Substitutions in an antibody Fv modelled against Cas2

The starting design was an antibody Fv whose heavy chain (HC) and light chain (LC) loops lay across a largely helical surface of the CRISPR-associated endoribonuclease Cas2 from Pseudomonadota. All structures and changes in binding were computed, and none was checked by experiment.

Target sequence: MFKLEVILTTYTVSYDLNKEKDYARLLNELRRLNGVRVQASYWLVAVSNTAEELHNHLKTFVDKDDALWVSEVVRNNYYSNAIKGTNDFLSRNPPSR

Starting design: VH: QVQLQESGPGLVKPSETLSLTCTVSGFMNSLQGWHWVRQAPGKGLEWLGVIFLYRPPHYNTPFTSRLTISVDTSKNQFSLKLSSVTAADTAVYYCARELHRAFDHWGQGTLVTVSS VL: EIVLTQSPDFQSVTPKEKVTITCRASQSVGDFLHWYQQKPDQSPKLLIKHASELISGIPSRFSGSGSGTDFTLTINSLEAEDAATYYCQQSDGDKATFGQGTKLEIK

The two are predicted to dock like this:
């Protein structure tokens, strides 16, 4: 059986939010994108878009004074004590470069 | 510029499966949601479900046992199958694109009549 | 499930008057509330997203306001072409819902 090749880019998303309600909206969208939370304010997300496109998308879920950072995960990465699910996510969505 | 077009049979017999395809012109990506919405004659809009590329679909609760939404990225299409139809499923069916949580593009709609 | 209740269900209005349509959510949806116009035999058209953001190409006589549970669509100086059914729709969470619709007719 032919399987569809998944071509997604893995990004880190980090945030500083000034209001607790901003967390609910952003976290809801990160979960809807099948992201995994790897630290308190740090997620992995895999999308078929650029970092700028993902950033601008996520920006619509937070206030103008909130900090939002999106960066591509490359093969030269390392982590420890990440939240459960991080290893599985990276196995399914490995860095492409 | 995104454009959407529904296609499929306009007449379906009771107890059979309603099957529709939405053809998307323009670029599909994983930040866009692909929705099905229906409207029975003289009635309001009823959301059926959504699919994002490379993700499982989400369905409106009454339809979870009968509804399947799928996407074929190679054809730039997404599809709806609704099993065990009755006259209550007679409606105009719309496909729609979600961007930033709003449905910014809609197909023209296609009437599906469930009748013997 | 989030239920959206629009008011009124129907309104017959005179051109150039101000029209107000309300949408009440059964629980807070923040500003994830959108407004659509549907003319007879046509697909819905997005007018306003995120409660108050007017879509490019939509006339400035349309405006939206509200957050949380109470939302309003306003049409200043109604025109004959505005006769249509208007729907609110929420997108908080993974499931959408629509209001029952408000039909506007021109006297």
């Amino acid at each position: 059986m032919f399987k569809l090749e998944v071509i997604l880019t893995t990004y880190t998303v980090s945030y500083d939010l000034n209001k607790e309600k901003d967390y609910a909206r952003l976290l809801n969208e990160l979960r809807r994108l099948n992201g995994v939370r790897v630290q308190a304010s740090y997620w992995l997300v895999a999308v078929s878009n650029t970092a700028e496109e993902l950033h601008n998308h996520l920006k619509t879920f937070v206030d103008k004074d909130d900090a939002l950072w999106v960066s591509e995960v490359v093969r030269n990465n390392y982590y420890s004590n990440a939240i459960k699910g991080t290893n599985d996510f990276l196995s399914r969505n490995p860095p492409s470069r | 510029q995104v454009q959407l077009q529904e296609s499929g049979p306009g007449l379906v017999k009771p107890s059979e499966t309603l099957s529709l395809t939405c053809t998307v012109s323009g670029f599909m990506n994983s930040l866009q949601g692909w929705h099905w919405v229906r409207q029975a004659p003289g009635k309001g809009l009823e959301w059926l479900g959504v699919i994002f590329l490379y993700r499982p679909p989400h369905y409106n609760t009454p339809f979870t046992s009968r509804l399947t939404i799928s996407v074929d990225t190679s054809k730039n299409q997404f599809s709806l199958k609704l099993s065990s139809v009755t006259a209550a499923d007679t409606a105009v069916y719309y496909c729609a694109r979600e961007l930033h949580r709003a449905f910014d593009h809609w197909g023209q709609g296609t009437l599906v009549t469930v009748s013997s | 499930e989030i239920v959206l209740t629009q008011s009124p269900d129907f309104q017959s209005v005179t051109p150039k008057e101000k029209v107000t349509i309300t949408c009440r959510a059964s629980q807070s949806v923040g500003d994830f509330l959108h407004w659509y116009q549907q003319k007879p035999d046509q697909s819905p058209k997005l007018l306003i997203k995120h409660a108050s953001e007017l879509i490019s190409g939509i006339p400035s006589r349309f405006s939206g306001s509200g957050s949380g549970t109470d939302f309003t669509l306003t049409i200043n100086s109604l025109e004959a072409e505005d006769a249509a059914t208007y729907y609110c729709q929420q997108s908080d969470g993974d499931k959408a819902t629509f209001g029952q619709g408000t039909k506007l007719e021109i006297k």

Numbering is sequential along each chain, and residues without an HC or LC label belong to Cas2. HC L31 nestled among L33, V47, N49, L54 and H57, while HC S30 hydrogen-bonded to S48. CDR-H2 reached V6, L8 and the stretch from R32 to N34. HC E98 and HC R101 formed salt bridges with R32 and E29, respectively, and CDR-L1 gathered around R25, which paired with LC D31.

In round 1, HC E98→Y probably lowered affinity for Cas2 sharply, according to the model. The CDR-H3 glutamate had formed a salt bridge with R32, and with tyrosine in its place the Fv could not be reliably positioned. A bulky, neutral ring presumably could not replace an acid beside this arginine.

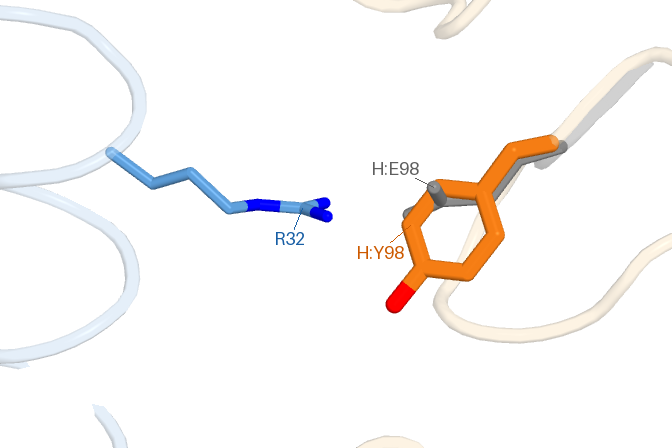
HC E98→Y beside target R32, with the variant overlaid on the earlier pose (old side chain gray, new side chain orange, target residues blue). The close-ups each come from a single predicted structure, whose polar contacts are dashed; a bond that most other predictions lack is treated as absent in the text.

Once LC D92→Y was made in round 2, the predicted interaction stayed about as strong as in the starting design. The CDR-L3 aspartate had no persistent contact, whereas tyrosine rested against N28 and hydrogen-bonded to it through the binder backbone. Such a bond needs no aromatic ring, and the added packing brought no evident benefit. The starting design was retained.

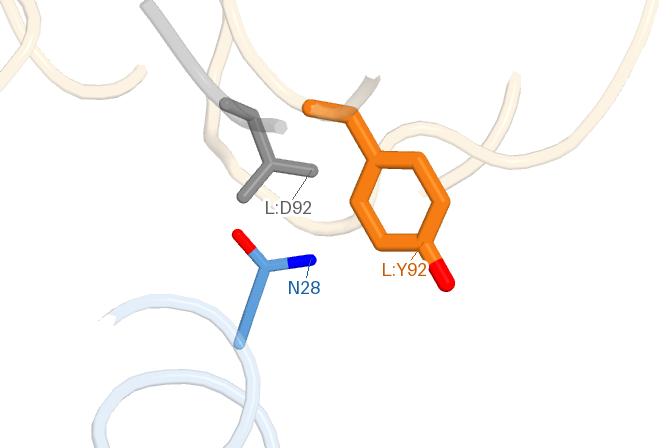
LC D92→Y beside target N28.

The LC G30→L variant of round 3 was predicted to bind more tightly than the starting design. Glycine in CDR-L1 had only grazed R25, but leucine lay against A24, R25 and N28, and the backbone of LC D92 gained a hydrogen bond to N28. The nonpolar side chain probably helped by covering helix surface that glycine had left open. This became the best design so far.

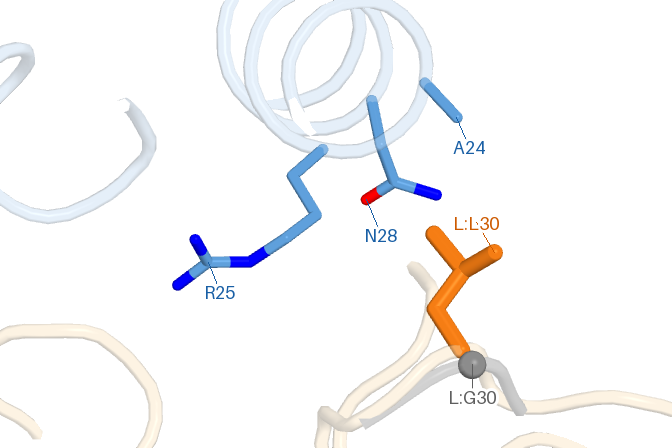
LC G30→L with target A24, R25 and N28, with the old binder overlaid on the new pose.

Round 4 introduced HC H100→T/HC R101→E/LC L30→E, giving what was expected to be a far poorer binder than the best design so far. HC H100 had contacted H57 and T60, and LC L30 had covered its helical patch. HC R101 had paired with E29, hydrogen-bonded to N28 and leaned on R32 and F61. No dependable binding arrangement emerged for the variant. Placing an acid near E29 was a plausible cause, although this round could not separate the substitutions.

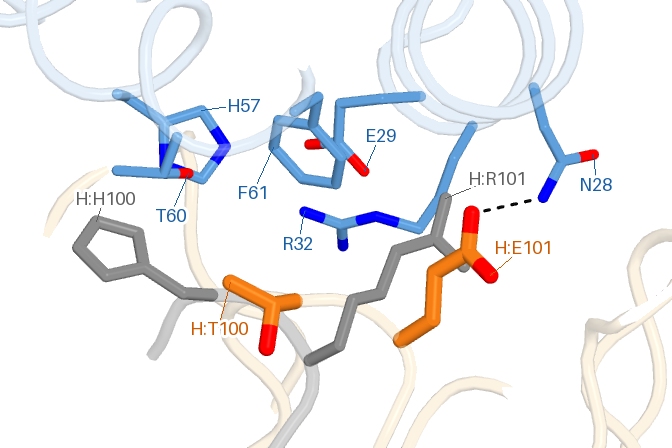
HC R101→E/HC H100→T with target N28, E29, R32, H57, T60 and F61.

After HC N29→H/HC F52→E/LC D92→Q in round 5, computed binding deteriorated greatly. The histidine lost the asparagine's contact with N49, and the glutamine kept only the backbone hydrogen bond to N28. In CDR-H2, glutamate exchanged aromatic packing against R32 for a salt bridge. HC S30 gained a bond to N49 but lost backbone-mediated bonds with S48, HC L31 left V47, and HC R55 approached the like-charged R32. New salt bridges, including one between LC E53 and R25, apparently did not offset these disturbances.

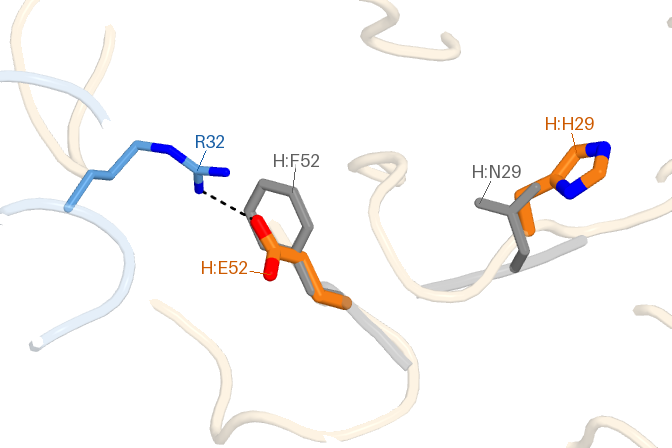
HC N29→H/HC F52→E with target R32, with the old binder overlaid on the new pose.

Per the model, HC E98→H/HC R101→H/LC F32→N in round 6 probably reduced affinity severely. The substitutions removed the CDR-H3 charges that had paired with R32 and E29, along with the CDR-L1 ring that had touched R25, N28 and F61. The variant's placement was uncertain. Histidine is mostly uncharged at neutral pH and would be a poor stand-in for either charge, but the loss could not be assigned to one position.

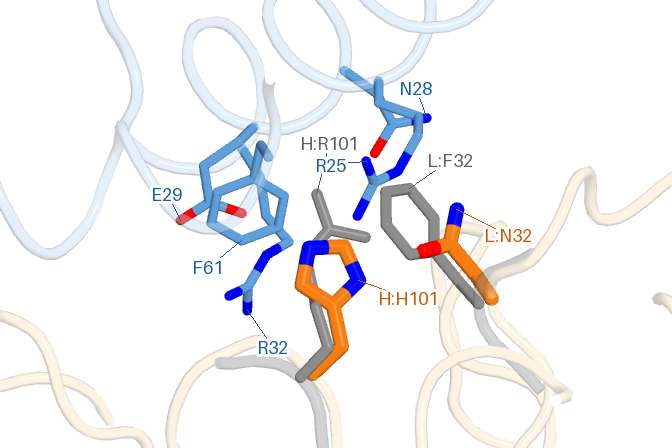
HC R101→H/LC F32→N with target R25, N28, E29, R32 and F61, with the variant overlaid on the earlier pose.

Once HC Y54→A was made in round 7, the modelled interaction was strengthened. In the best design so far, this CDR-H2 tyrosine had lain against I7 and L8. Alanine contacted V6 and L8, and neighbouring HC L53 now reached V6. The smaller side chain may have let the loop settle more comfortably on this hydrophobic segment. It was carried forward with LC G30→L.

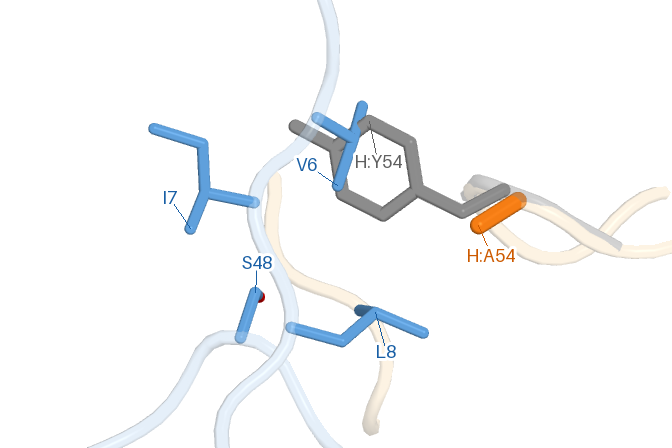
HC Y54→A with target V6, I7, L8 and S48.

The LC D94→Y variant of round 8 was predicted to bind about as tightly as the best design so far. Aspartate in CDR-L3 had just brushed R32, whereas tyrosine lay against it and hydrogen-bonded to its backbone and to N34. However, HC F52 lost its own contact with R32, so gain and loss may have cancelled. The substitution was not kept.

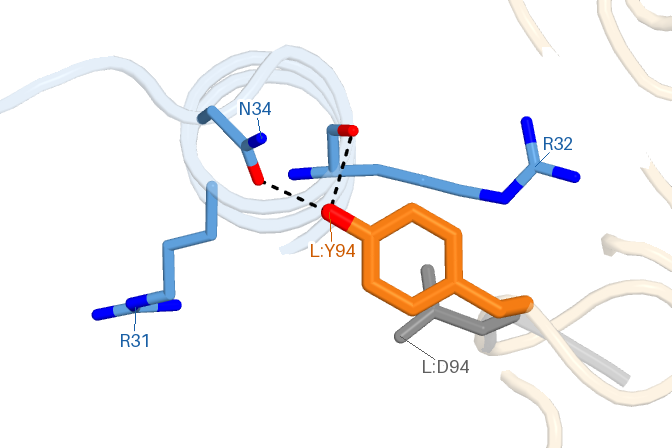
LC D94→Y with target R31, R32 and N34.

Round 9 tested HC E98→W, which the model judged likely to be a much poorer binder. The acid that had paired with R32 was again removed, and no trustworthy complex was obtained. As with tyrosine, lost charge, added bulk or both could have been responsible.

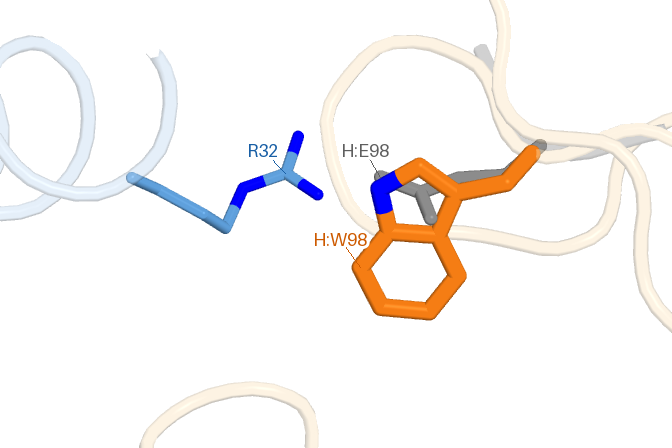
HC E98→W beside target R32, with the variant overlaid on the earlier pose.

After HC R101→E alone in round 10, predicted binding fell steeply. The arginine had engaged N28, E29, R32 and F61, and the variant had no well-defined position on Cas2. Glutamate is shorter and would be expected to repel E29. This charge reversal was thus damaging even without its companions from round 4.

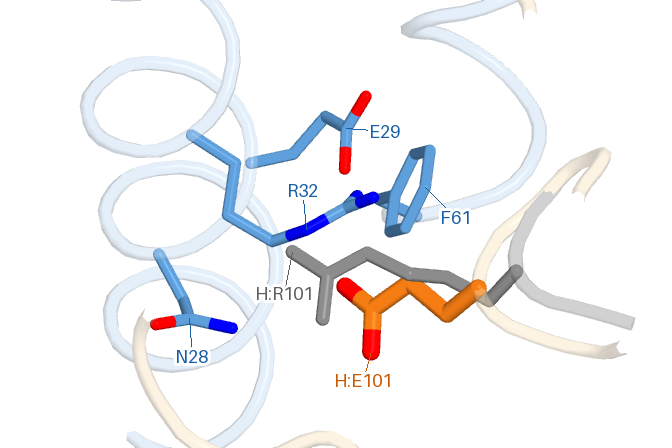
HC R101→E with target N28, E29, R32 and F61.

In round 11, the model indicated that HC N29→S/HC L31→D/HC L53→Y probably cut affinity drastically. HC N29 had touched N49, HC L53 had touched V6, and HC L31 had occupied the largely hydrophobic site around L33, V47 and L54. The new contacts could not be established. Burying aspartate in that site would be costly, though the other substitutions may have contributed.

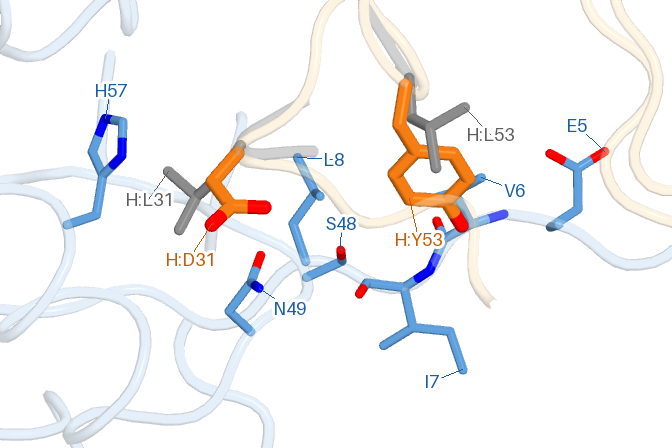
HC L31→D/HC L53→Y with target E5 to L8, S48, N49 and H57, with the variant overlaid on the earlier pose.

With HC N29→S/HC L31→N/LC F32→L in place in round 12, the computed interaction was badly undermined. The Fv again lacked a reliable placement. A polar residue, this time neutral, had replaced HC L31, and the flat ring against R25, N28 and F61 was gone. The result fitted a need for hydrophobicity at HC position 31, but both this round and round 11 also included HC N29→S.

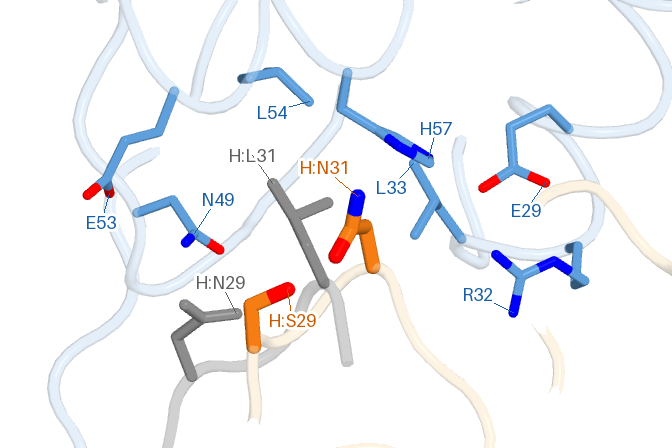
HC L31→N/HC N29→S with target E29, R32, L33, N49, E53, L54 and H57.

The HC A54→P variant of round 13 was expected to bind about as well as the best design so far. Proline kept the contact with L8 but not V6, and LC D92 lost its backbone hydrogen bond to N28. The position seemed to accept either compact, nonpolar residue, and alanine was retained.

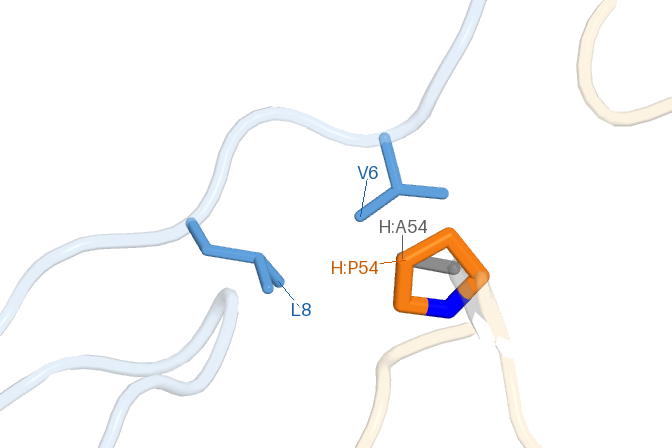
HC A54→P with target V6 and L8.

Round 14 introduced HC R101→S, yielding a predicted binder far weaker than the best design so far. Serine kept none of the arginine's contacts, and LC D92 lost its hydrogen bonds to N28. New contacts from HC H100 to T60 and F61, and from the HC L31 backbone to R32, did not compensate. Since serine would not repel E29, the arginine's own charge and reach probably mattered.

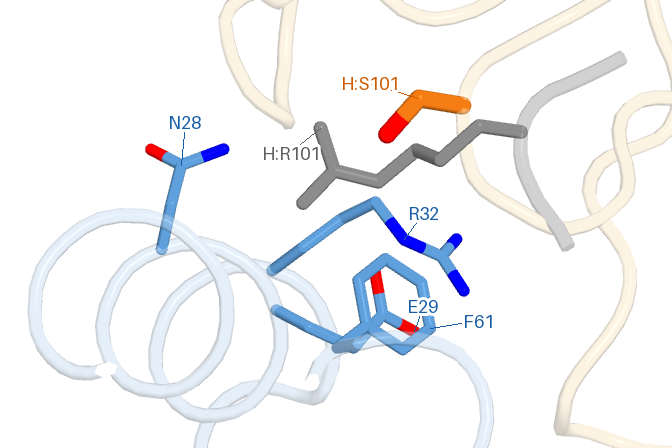
HC R101→S with target N28, E29, R32 and F61.

After HC F103→L/LC E53→K/LC I55→E in round 15, modelled binding improved. None of the replaced residues had been in stable contact with Cas2. Among the new ones, only the CDR-L2 lysine engaged it, donating a hydrogen bond to the T60 backbone despite lying near the positive R25. HC N29 also gained a hydrogen bond to N49. The other substitutions, in CDR-H3 and CDR-L2, could have acted indirectly, so the contacts did not settle which was responsible. All were kept.

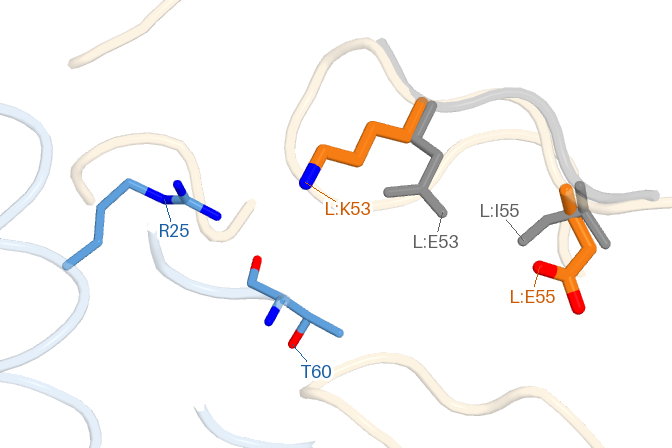
LC E53→K/LC I55→E with target R25 and T60.

The best design overall carried HC Y54→A/HC F103→L/LC G30→L/LC E53→K/LC I55→E. It was predicted to bind far better than the starting design, with a confidently modelled interface.

Final design: VH: QVQLQESGPGLVKPSETLSLTCTVSGFMNSLQGWHWVRQAPGKGLEWLGVIFLARPPHYNTPFTSRLTISVDTSKNQFSLKLSSVTAADTAVYYCARELHRALDHWGQGTLVTVSS VL: EIVLTQSPDFQSVTPKEKVTITCRASQSVLDFLHWYQQKPDQSPKLLIKHASKLESGIPSRFSGSGSGTDFTLTINSLEAEDAATYYCQQSDGDKATFGQGTKLEIK

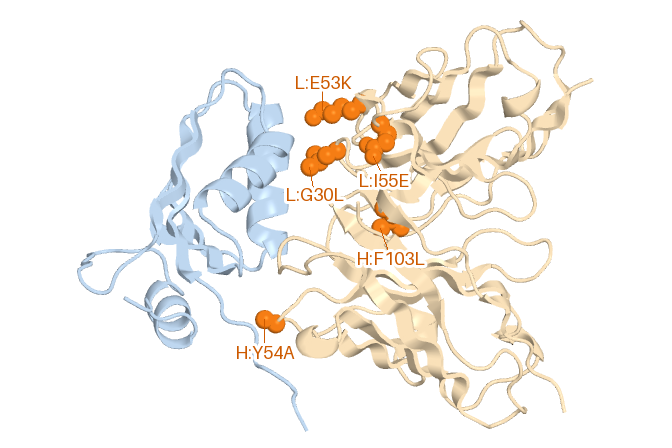
The final complex, with Cas2 pale blue, the Fv pale orange and side chains differing from the start as orange spheres.

Taken together, the predictions favored a CDR-H3 that complemented the charges on the target helix, with glutamate at HC 98 facing R32 and arginine at HC 101 reaching N28, E29 and F61. They also favored leucine over glycine at LC 30 and a compact residue at HC 54 beside L8. Combined substitutions gave less direct support for a hydrophobic side chain at HC 31, aromatic rings at HC 52 and LC 32, and lysine at LC 53 together with HC L103 and LC E55. Tyrosine at LC 92 or LC 94 added contacts without predicted benefit. The changes to avoid were large aromatics at HC 98, an acidic or short side chain at HC 101 and, probably, polar residues at HC 31.